Engineer: An arginine sits in a short loop between two helices at the site we are looking at, on a bacterial PIN family toxin from a toxin-antitoxin system. The binder is an antibody Fv, and numbering is sequential along each chain.

The target: MKIFTDTNVLVSAFTARGLCADLLEVILADHQLITGEIVLTELERVLTKKLNVPQNKVSKTLLFLRKYQIEPIPDKPSDVKVRDEDDRCVLESALRAKADILVTGDKDLLVIANNVPQLKIISPRGFWELLKE

The starting Fv: VH: QVQLVQSGAEVKKPGASVKVSCKGSGYTSTILRLHWVRQAPGQRLEWIGEIKLFIEFAKYNQKFKGRVTLTVDISASTAYMELSSLRSEDTAVYYCARFAVYIDYGGDIWGQGTLVTVSS VL: DVVMTQSPLSLPVTPGEPASISCRSSQSLVDSDGDNLLNWYLQKPGQSPQLLIYGASNRASGVPDRFSGSGSGTDFTLKISRVEAEDVGVYYCMQLLHDPLTFGQGTKVEIK

Predicted structure:
């Protein structure tokens, strides 16, 4: 499956001992990881400025992720109404990438999942439950 | 299949350092974090620390504060544990491992162990 | 450090009999999502530990269904419904919620 990951999933996967780290390993091994330029830009900012990860390690992490499908920043955000404007760009990136699934912890995206029938928008735990079936 | 292959047994004198390697077979780019654990003869397993491989961020058991360094060479698919100022009580088998926490995808992965003997 | 206490420390068994091993933690192992971060391992002589149970009750892939884990919070149990000769070794519980990660003392299971 083509799995689009957002910033919070990637930050958690690289920095914490938790479900997102386990899930990213599954995605890298058995699925197609997709993300977007808007996500990589925010990932770099969070790792360097909020978590004080040295820039050379952040750059290596981004170089690794760029081996996978990286959707360009969309010209226009999604028409789907989402409370946060930045989330509309993430949603549009996942739609343009033709992802099967958008894995996100973002409640603003999760609450509108039923409004986007062409894309399954689910939490990390929701994705894990899906893989069990 | 994923395998972790460790460097061979070492004999050291007190005060020396040891550097144990842990090499992944071909796919270590899908492993994000690695733990180090040791087992002294007849003793329980003891956690040394964890490294997040891509950001090279390590956490250590405070018991080893200042004596242990965890590093990784991503291009060589190899992680390292260096323990300095060795004492006789550091005699143990040292393991690298990836633990299943929430998901059993591929299970746990453990290296075969590296015996480090510290003797005067 | 979270202290993990196993009971018994030595468990001689006859093949075909059930076995039960207790693990108690000095602190709760329940995370913010309600999951119990407790693993069970078997270490056979001369081998690395092998995962039996993760998350207190989930059987690892390839582990026979005679193994089961239960418990929550601070009290956990590993059960073997019918011990087989291949089940001999030292059983460990490990908690993964609190740093440093800590193991129990081990329970040596052997054929009597």
């Amino acid at each position: 499956m083509k799995i689009f990951t957002d910033t919070n999933v990637l930050v958690s996967a690289f920095t914490a001992r938790g479900l997102c780290a386990d899930l990213l390993e599954v995605i890298l091994a058995d699925h197609q990881l997709i993300t977007g330029e808007i996500v990589l830009t925010e990932l770099e900012r969070v790792l360097t400025k909020k978590l004080n990860v040295p820039q050379n390690k952040v750059s290596k992490t981004l170089l690794f992720l760029r081996k996978y499908q990286i959707e360009p920043i969309p010209d226009k955000p999604s028409d789907v109404k989402v409370r946060d404007e930045d989330d509309r760009c993430v949603l549009e990136s996942a739609l343009r990438a033709k992802a099967d699934i958008l894995v996100t912890g973002d409640k603003d995206l999760l609450v509108i999942a039923n409004n986007v029938p062409q894309l399954k928008i689910i939490s990390p735990r929701g994705f894990w439950e899906l893989l069990k079936e | 299949q994923v395998q972790l292959v460790q460097s061979g047994a070492e004999v050291k004198k007190p005060g020396a350092s040891v550097k144990v390697s842990c090499k992944g077979s071909g796919y270590t780019s899908t492993i994000l974090r690695l733990h180090w654990v040791r087992q002294a003869p007849g003793q329980r397993l003891e956690w040394i620390g964890e490294i997040k491989l891509f950001i090279e961020f390590a956490k250590y058991n405070q018991k080893f504060k200042g004596r242990v360094t965890l590093t990784v060479d991503i291009s060589a698919s190899t992680a390292y544990m260096e323990l300095s100022s060795l004492r006789s009580e550091d005699t143990a088998v040292y393991y690298c491992a990836r633990f299943a926490v929430y998901i059993d995808y591929g299970g746990d992965i453990w290296g075969q162990g590296t015996l480090v003997t510290v003797s005067s | 450090d979270v202290v993990m206490t196993q009971s018994p420390l030595s468990l001689p068994v006859t093949p075909g009999e059930p076995a039960s091993i207790s693990c108690r933690s000095s602190q709760s192992l329940v995370d913010s999502d309600g999951d119990n971060l407790l693993n069970w391992y078997l270490q056979k002589p001369g081998q690395s530990p092998q995962l039996l149970i993760y998350g207190a009750s989930n059987r690892a892939s390839g582990v026979p269904d005679r193994f089961s884990g239960s418990g929550s919070g601070t009290d956990f149990t590993l059960k073997i419904s019918r011990v087989e000769a291949e089940d001999v070794g030292v059983y460990y519980c490990m908690q993964l919620l609190h740093d440093p990660l800590t193991f129990g003392q081990g329970t040596k299971v052997e054929i009597k």

Analyst: Every structure and every verdict on binding here is computed, not measured. That arginine is target Arg17, and the neighbouring helices carry Phe14, Asp22 and Glu25. Each variant is compared with the parent, the best design so far.

Engineer: What happens with VH p.Ser29Phe in CDR-H1 and p.Glu56Gln in CDR-H2?

Analyst: The pair is a predicted loss. VH Ser29 rests against target Phe64, whereas Phe29 finds no lasting partner. VH Gln56 still touches target Lys57, but the neutral amide cannot keep the salt bridge. Either mutation could be responsible.

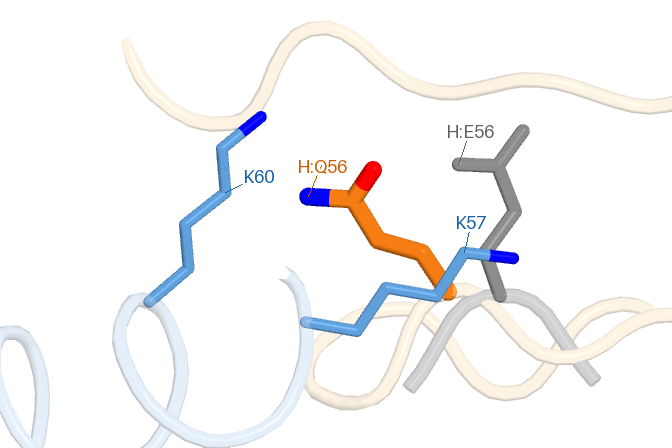
VH p.Glu56Gln beside target Lys57 and Lys60, with the old side chain gray, the new one orange and target residues blue. Dashes in these pictures mark polar contacts in a single prediction; some don't hold up in repeat predictions, and the text doesn't count them.

Engineer: And VH p.Glu50Trp, in CDR-H2?

Analyst: It is predicted to bind far worse. VH Glu50 forms a salt bridge with target Arg17. Tryptophan lies against target Ala16 and Arg17 instead, and that packing appears to be a poor substitute for the negative charge.

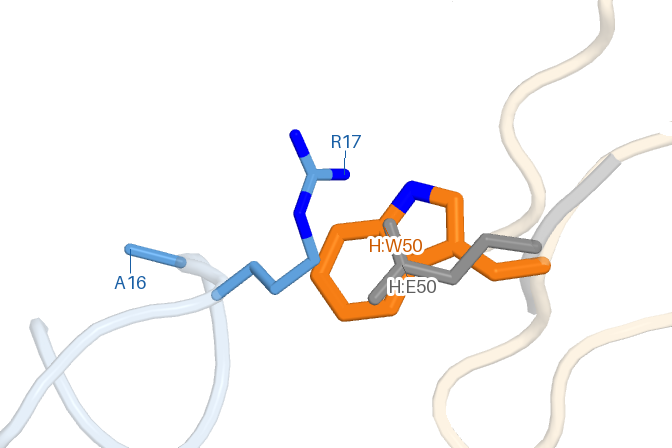
VH p.Glu50Trp with target Ala16 and Arg17.

Engineer: How about VH p.Lys52Ile with p.Glu56Asp, in the same loop?

Analyst: This variant comes out ahead in the prediction and becomes the parent. VH Lys52 touches target Thr15 and Ala16, while Ile52 meets Phe14, a natural partner for a hydrophobic side chain. VH Asp56 moves the salt bridge from target Lys57 to Lys60 and makes a backbone hydrogen bond with Lys57. Meanwhile VH Arg33 trades its salt bridges to target Asp22 and Glu25 for contacts with the Arg17 loop. Neither mutation can be credited alone.

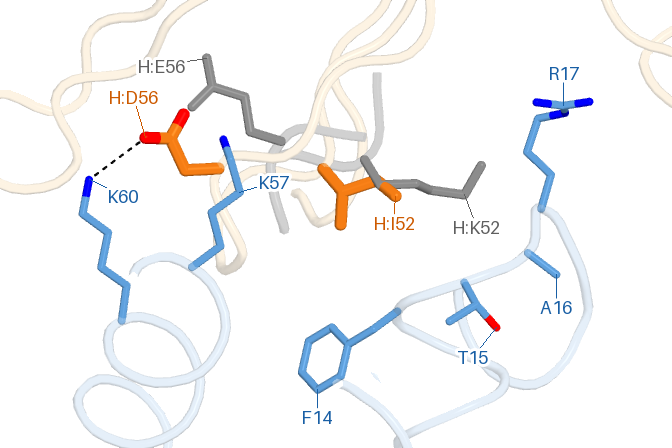
VH p.Lys52Ile and p.Glu56Asp with target Phe14 to Arg17, Lys57 and Lys60.

Engineer: What about VH p.Arg33Glu in CDR-H1 with p.Ile103Arg in CDR-H3?

Analyst: The predicted effect is strongly negative. VH Arg33 hydrogen-bonds to the backbone of target Ala13 and Ala16, and Glu33 bonds to that of Arg17 instead. VH Ile103 nestles among target Leu19, Asp22, Leu23 and Trp128, with a backbone hydrogen bond to Asp22, while Arg103 reaches only Val26 and Trp128. Leaving that largely hydrophobic patch may contribute, though the mutations are not separated.

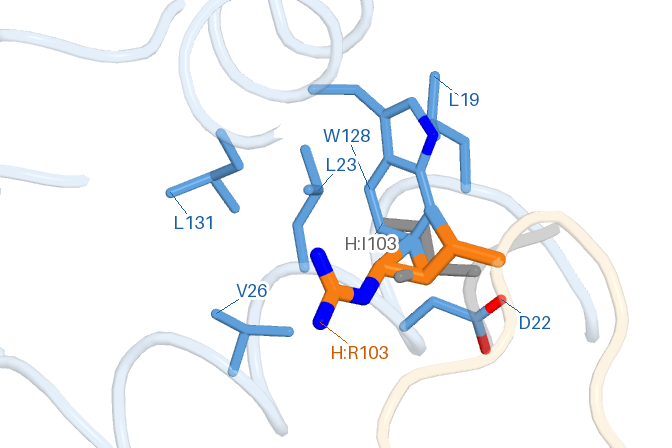
VH p.Ile103Arg with target Leu19, Asp22, Leu23, Val26 and Trp128.

Engineer: What does VL p.Asp99Lys do, in CDR-L3?

Analyst: It brings a large predicted loss. The aspartate forms a salt bridge with target Arg17, and lysine puts a positive charge beside it. Turning attraction into repulsion is the likely cause.

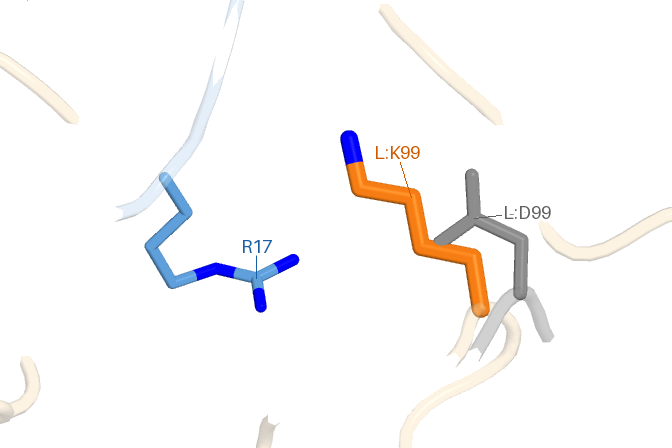
VL p.Asp99Lys with target Arg17.

Engineer: And VH p.Arg33Pro together with p.Glu50Ile?

Analyst: That comes out far behind in the prediction. The variant has no reliably modelled position on the target, so its contacts are unknown. Proline lacks the arginine's hydrogen-bond donors and isoleucine cannot pair with the charge of target Arg17, so both plausibly loosen the hold on that loop.

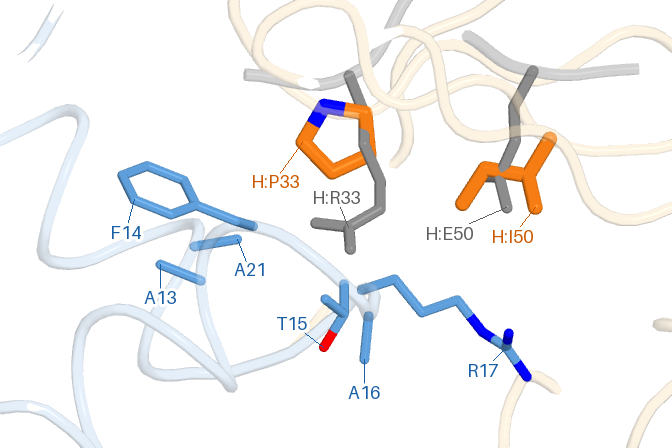
VH p.Arg33Pro and p.Glu50Ile with target Ala13 to Arg17 and Ala21.

Engineer: How does VH p.Ile52Leu fare?

Analyst: Predicted binding is about the same, and the parent keeps isoleucine. Leucine only grazes target Phe14, where isoleucine sits against it, so that close fit seems dispensable.

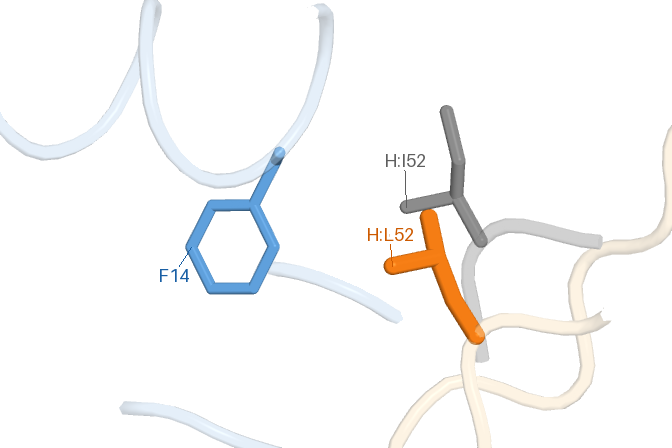
VH p.Ile52Leu with target Phe14.

Engineer: What about VH p.His35Glu in CDR-H1, with p.Glu50Tyr?

Analyst: The variant is predicted to bind worse. VH His35 hardly reaches target Arg17, and Glu35 gains a salt bridge to it. However, VH Tyr50 offers only packing in place of its own bridge, and VL Leu96 loses a backbone hydrogen bond to Arg17. This suggests that the placement of the acid matters as well as its charge.

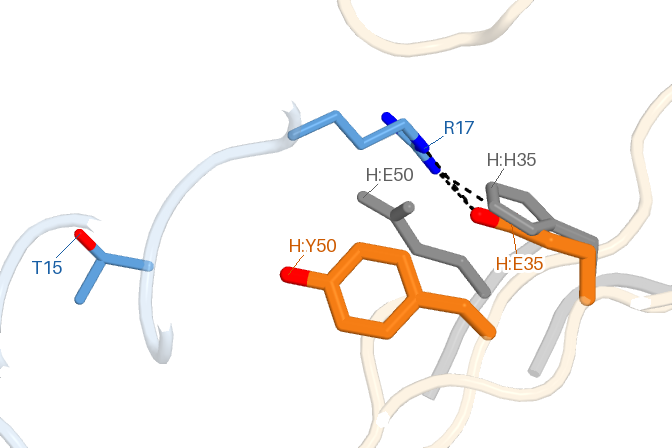
VH p.His35Glu and p.Glu50Tyr with target Thr15 and Arg17.

Engineer: And VH p.Arg33Gly by itself?

Analyst: The predicted effect is negative. Glycine gives up the hydrogen bonds to the target backbone and the packing against Ala16 and Arg17, leaving a faint touch on Glu25. The position probably needs a side chain that reaches across to the target.

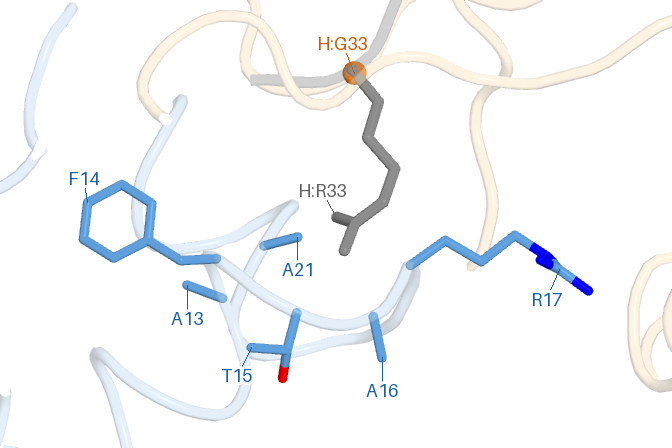
VH p.Arg33Gly with target Ala13 to Arg17 and Ala21.

Engineer: What happens with VH p.Tyr102Thr, in CDR-H3?

Analyst: It gives a large predicted gain and becomes the parent. Like tyrosine, threonine lies against target Gly18 and Leu19 and makes a backbone hydrogen bond to Asp22. Its hydroxyl sits much closer to the main chain, and it adds hydrogen bonds to target Asp22 and the Leu19 backbone. Those probably explain the gain.

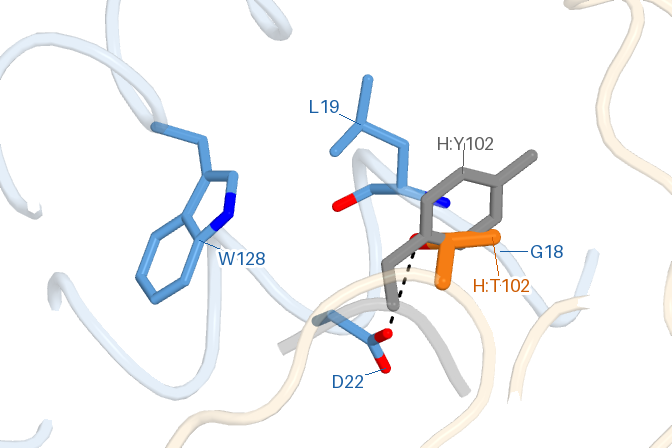
VH p.Tyr102Thr with target Gly18, Leu19, Asp22 and Trp128.

Engineer: How about VH p.Arg33Tyr?

Analyst: It comes out level in the prediction, so arginine stays. In this parent, arginine bonds to the backbone of target Ala13, Phe14 and Ala16. Tyrosine keeps the Ala13 bond and leans on Ala21, which suggests that reach and hydrogen bonding matter more here than positive charge.

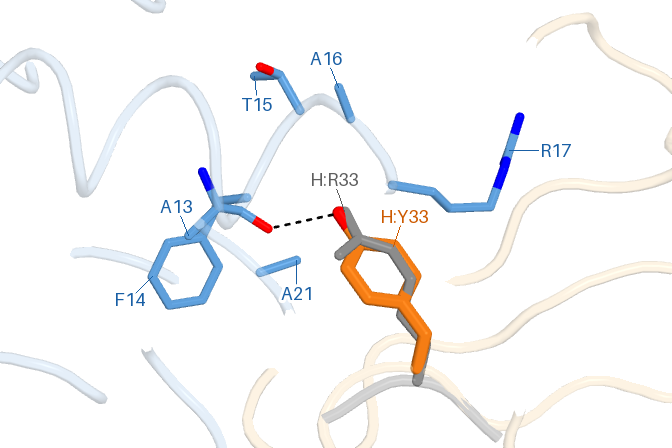
VH p.Arg33Tyr with target Ala13 to Arg17 and Ala21.

Engineer: And VH p.Thr30Trp in CDR-H1 with p.Phe54Pro in CDR-H2?

Analyst: The pair is predicted to bind better, and both carry forward. VH Thr30 touches only target Ala29, while the broad ring of Trp30 covers Glu25, Leu28 and Ala29 along the helix. VH Pro54 keeps the phenylalanine's contact with target Phe64 but lets go of Leu28, whose backbone gains a hydrogen bond from VH Tyr27. The wider coverage may help, but each mutation's share is unknown.

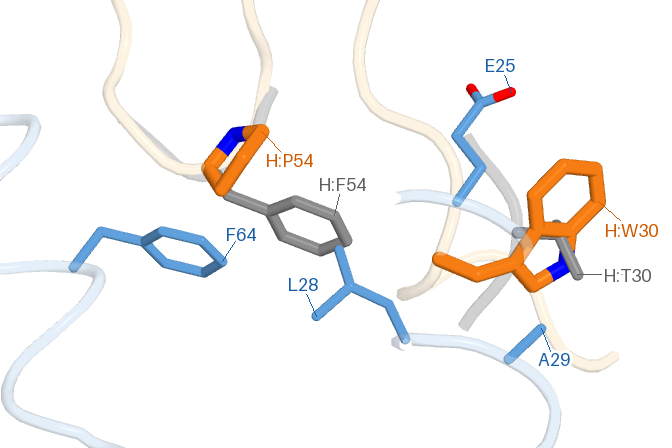
VH p.Thr30Trp and p.Phe54Pro with target Glu25, Leu28, Ala29 and Phe64.

Engineer: What does VH p.Tyr27Ile do, in CDR-H1?

Analyst: The predicted effect is neutral, and the parent stands. Isoleucine loses both the bond to target Leu28 and the contact with Ala29. VH Val101 gains contacts with target Gly18 and Asp22, which may compensate, or the tyrosine may simply contribute little.

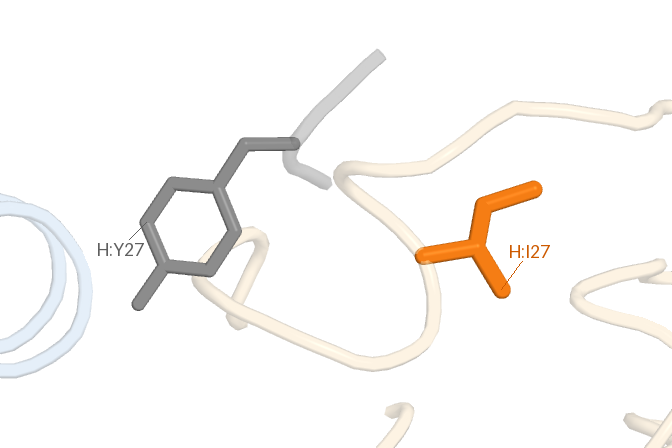
VH p.Tyr27Ile, with the old binder laid onto the new pose and no target residue close enough to draw.

Engineer: How about VH p.Ile52Glu with p.Ile103Tyr?

Analyst: Predicted binding is essentially unchanged, so neither is kept. VH Glu52 exchanges packing against target Phe14 for a salt bridge to Lys57. VH Tyr103 holds on to target Asp22 and Trp128, leaves Leu23, and extends to Val26, Leu131 and Lys132. Elsewhere, VH Thr102 loses its bond to target Leu19, so gains and losses may cancel.

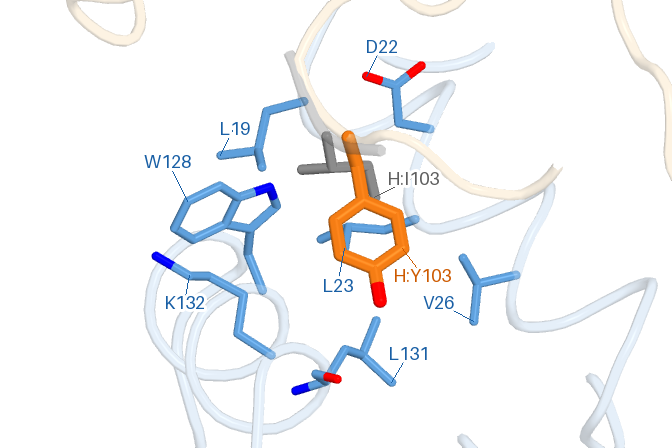
VH p.Ile103Tyr with target Asp22, Leu23, Val26, Trp128, Leu131 and Lys132.

Engineer: Which design ranks highest overall?

Analyst: The one carrying VH p.Thr30Trp, p.Lys52Ile, p.Phe54Pro, p.Glu56Asp and p.Tyr102Thr, with VL unchanged. It is predicted to bind far better than the start, with a confidently modelled interface.

Its sequences: VH: QVQLVQSGAEVKKPGASVKVSCKGSGYTSWILRLHWVRQAPGQRLEWIGEIILPIDFAKYNQKFKGRVTLTVDISASTAYMELSSLRSEDTAVYYCARFAVTIDYGGDIWGQGTLVTVSS VL: DVVMTQSPLSLPVTPGEPASISCRSSQSLVDSDGDNLLNWYLQKPGQSPQLLIYGASNRASGVPDRFSGSGSGTDFTLKISRVEAEDVGVYYCMQLLHDPLTFGQGTKVEIK

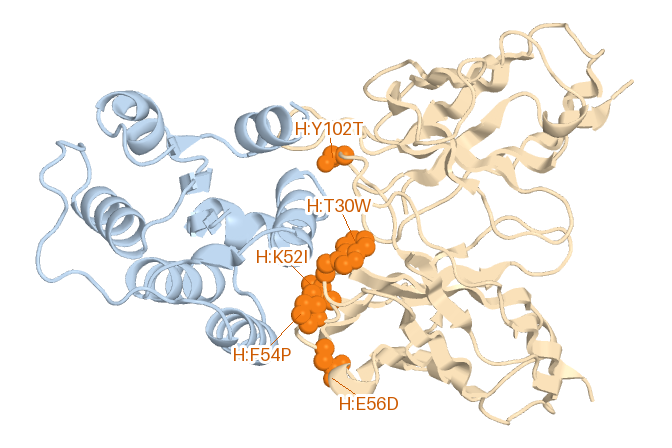
The whole final complex, with the target pale blue, the binder pale orange and side chains that differ from the start as orange spheres.

Engineer: So what does this target want from a binder?

Analyst: The predictions favor acids at VH 50 and VL 99 around target Arg17, and a small hydroxyl side chain, threonine, at VH 102 beside target Leu19 and Asp22. They favor a long hydrogen-bond donor, arginine or tyrosine, at VH 33. On the evidence of paired mutations only, they also support isoleucine or tyrosine at VH 103, Trp30 with Pro54, and Ile52 with Asp56. VH 27 and 52 appear tolerant of change. They argue against a positive charge at VL 99, a bulky neutral residue at VH 50, glycine at VH 33, and the combination of VH Glu33 with Arg103.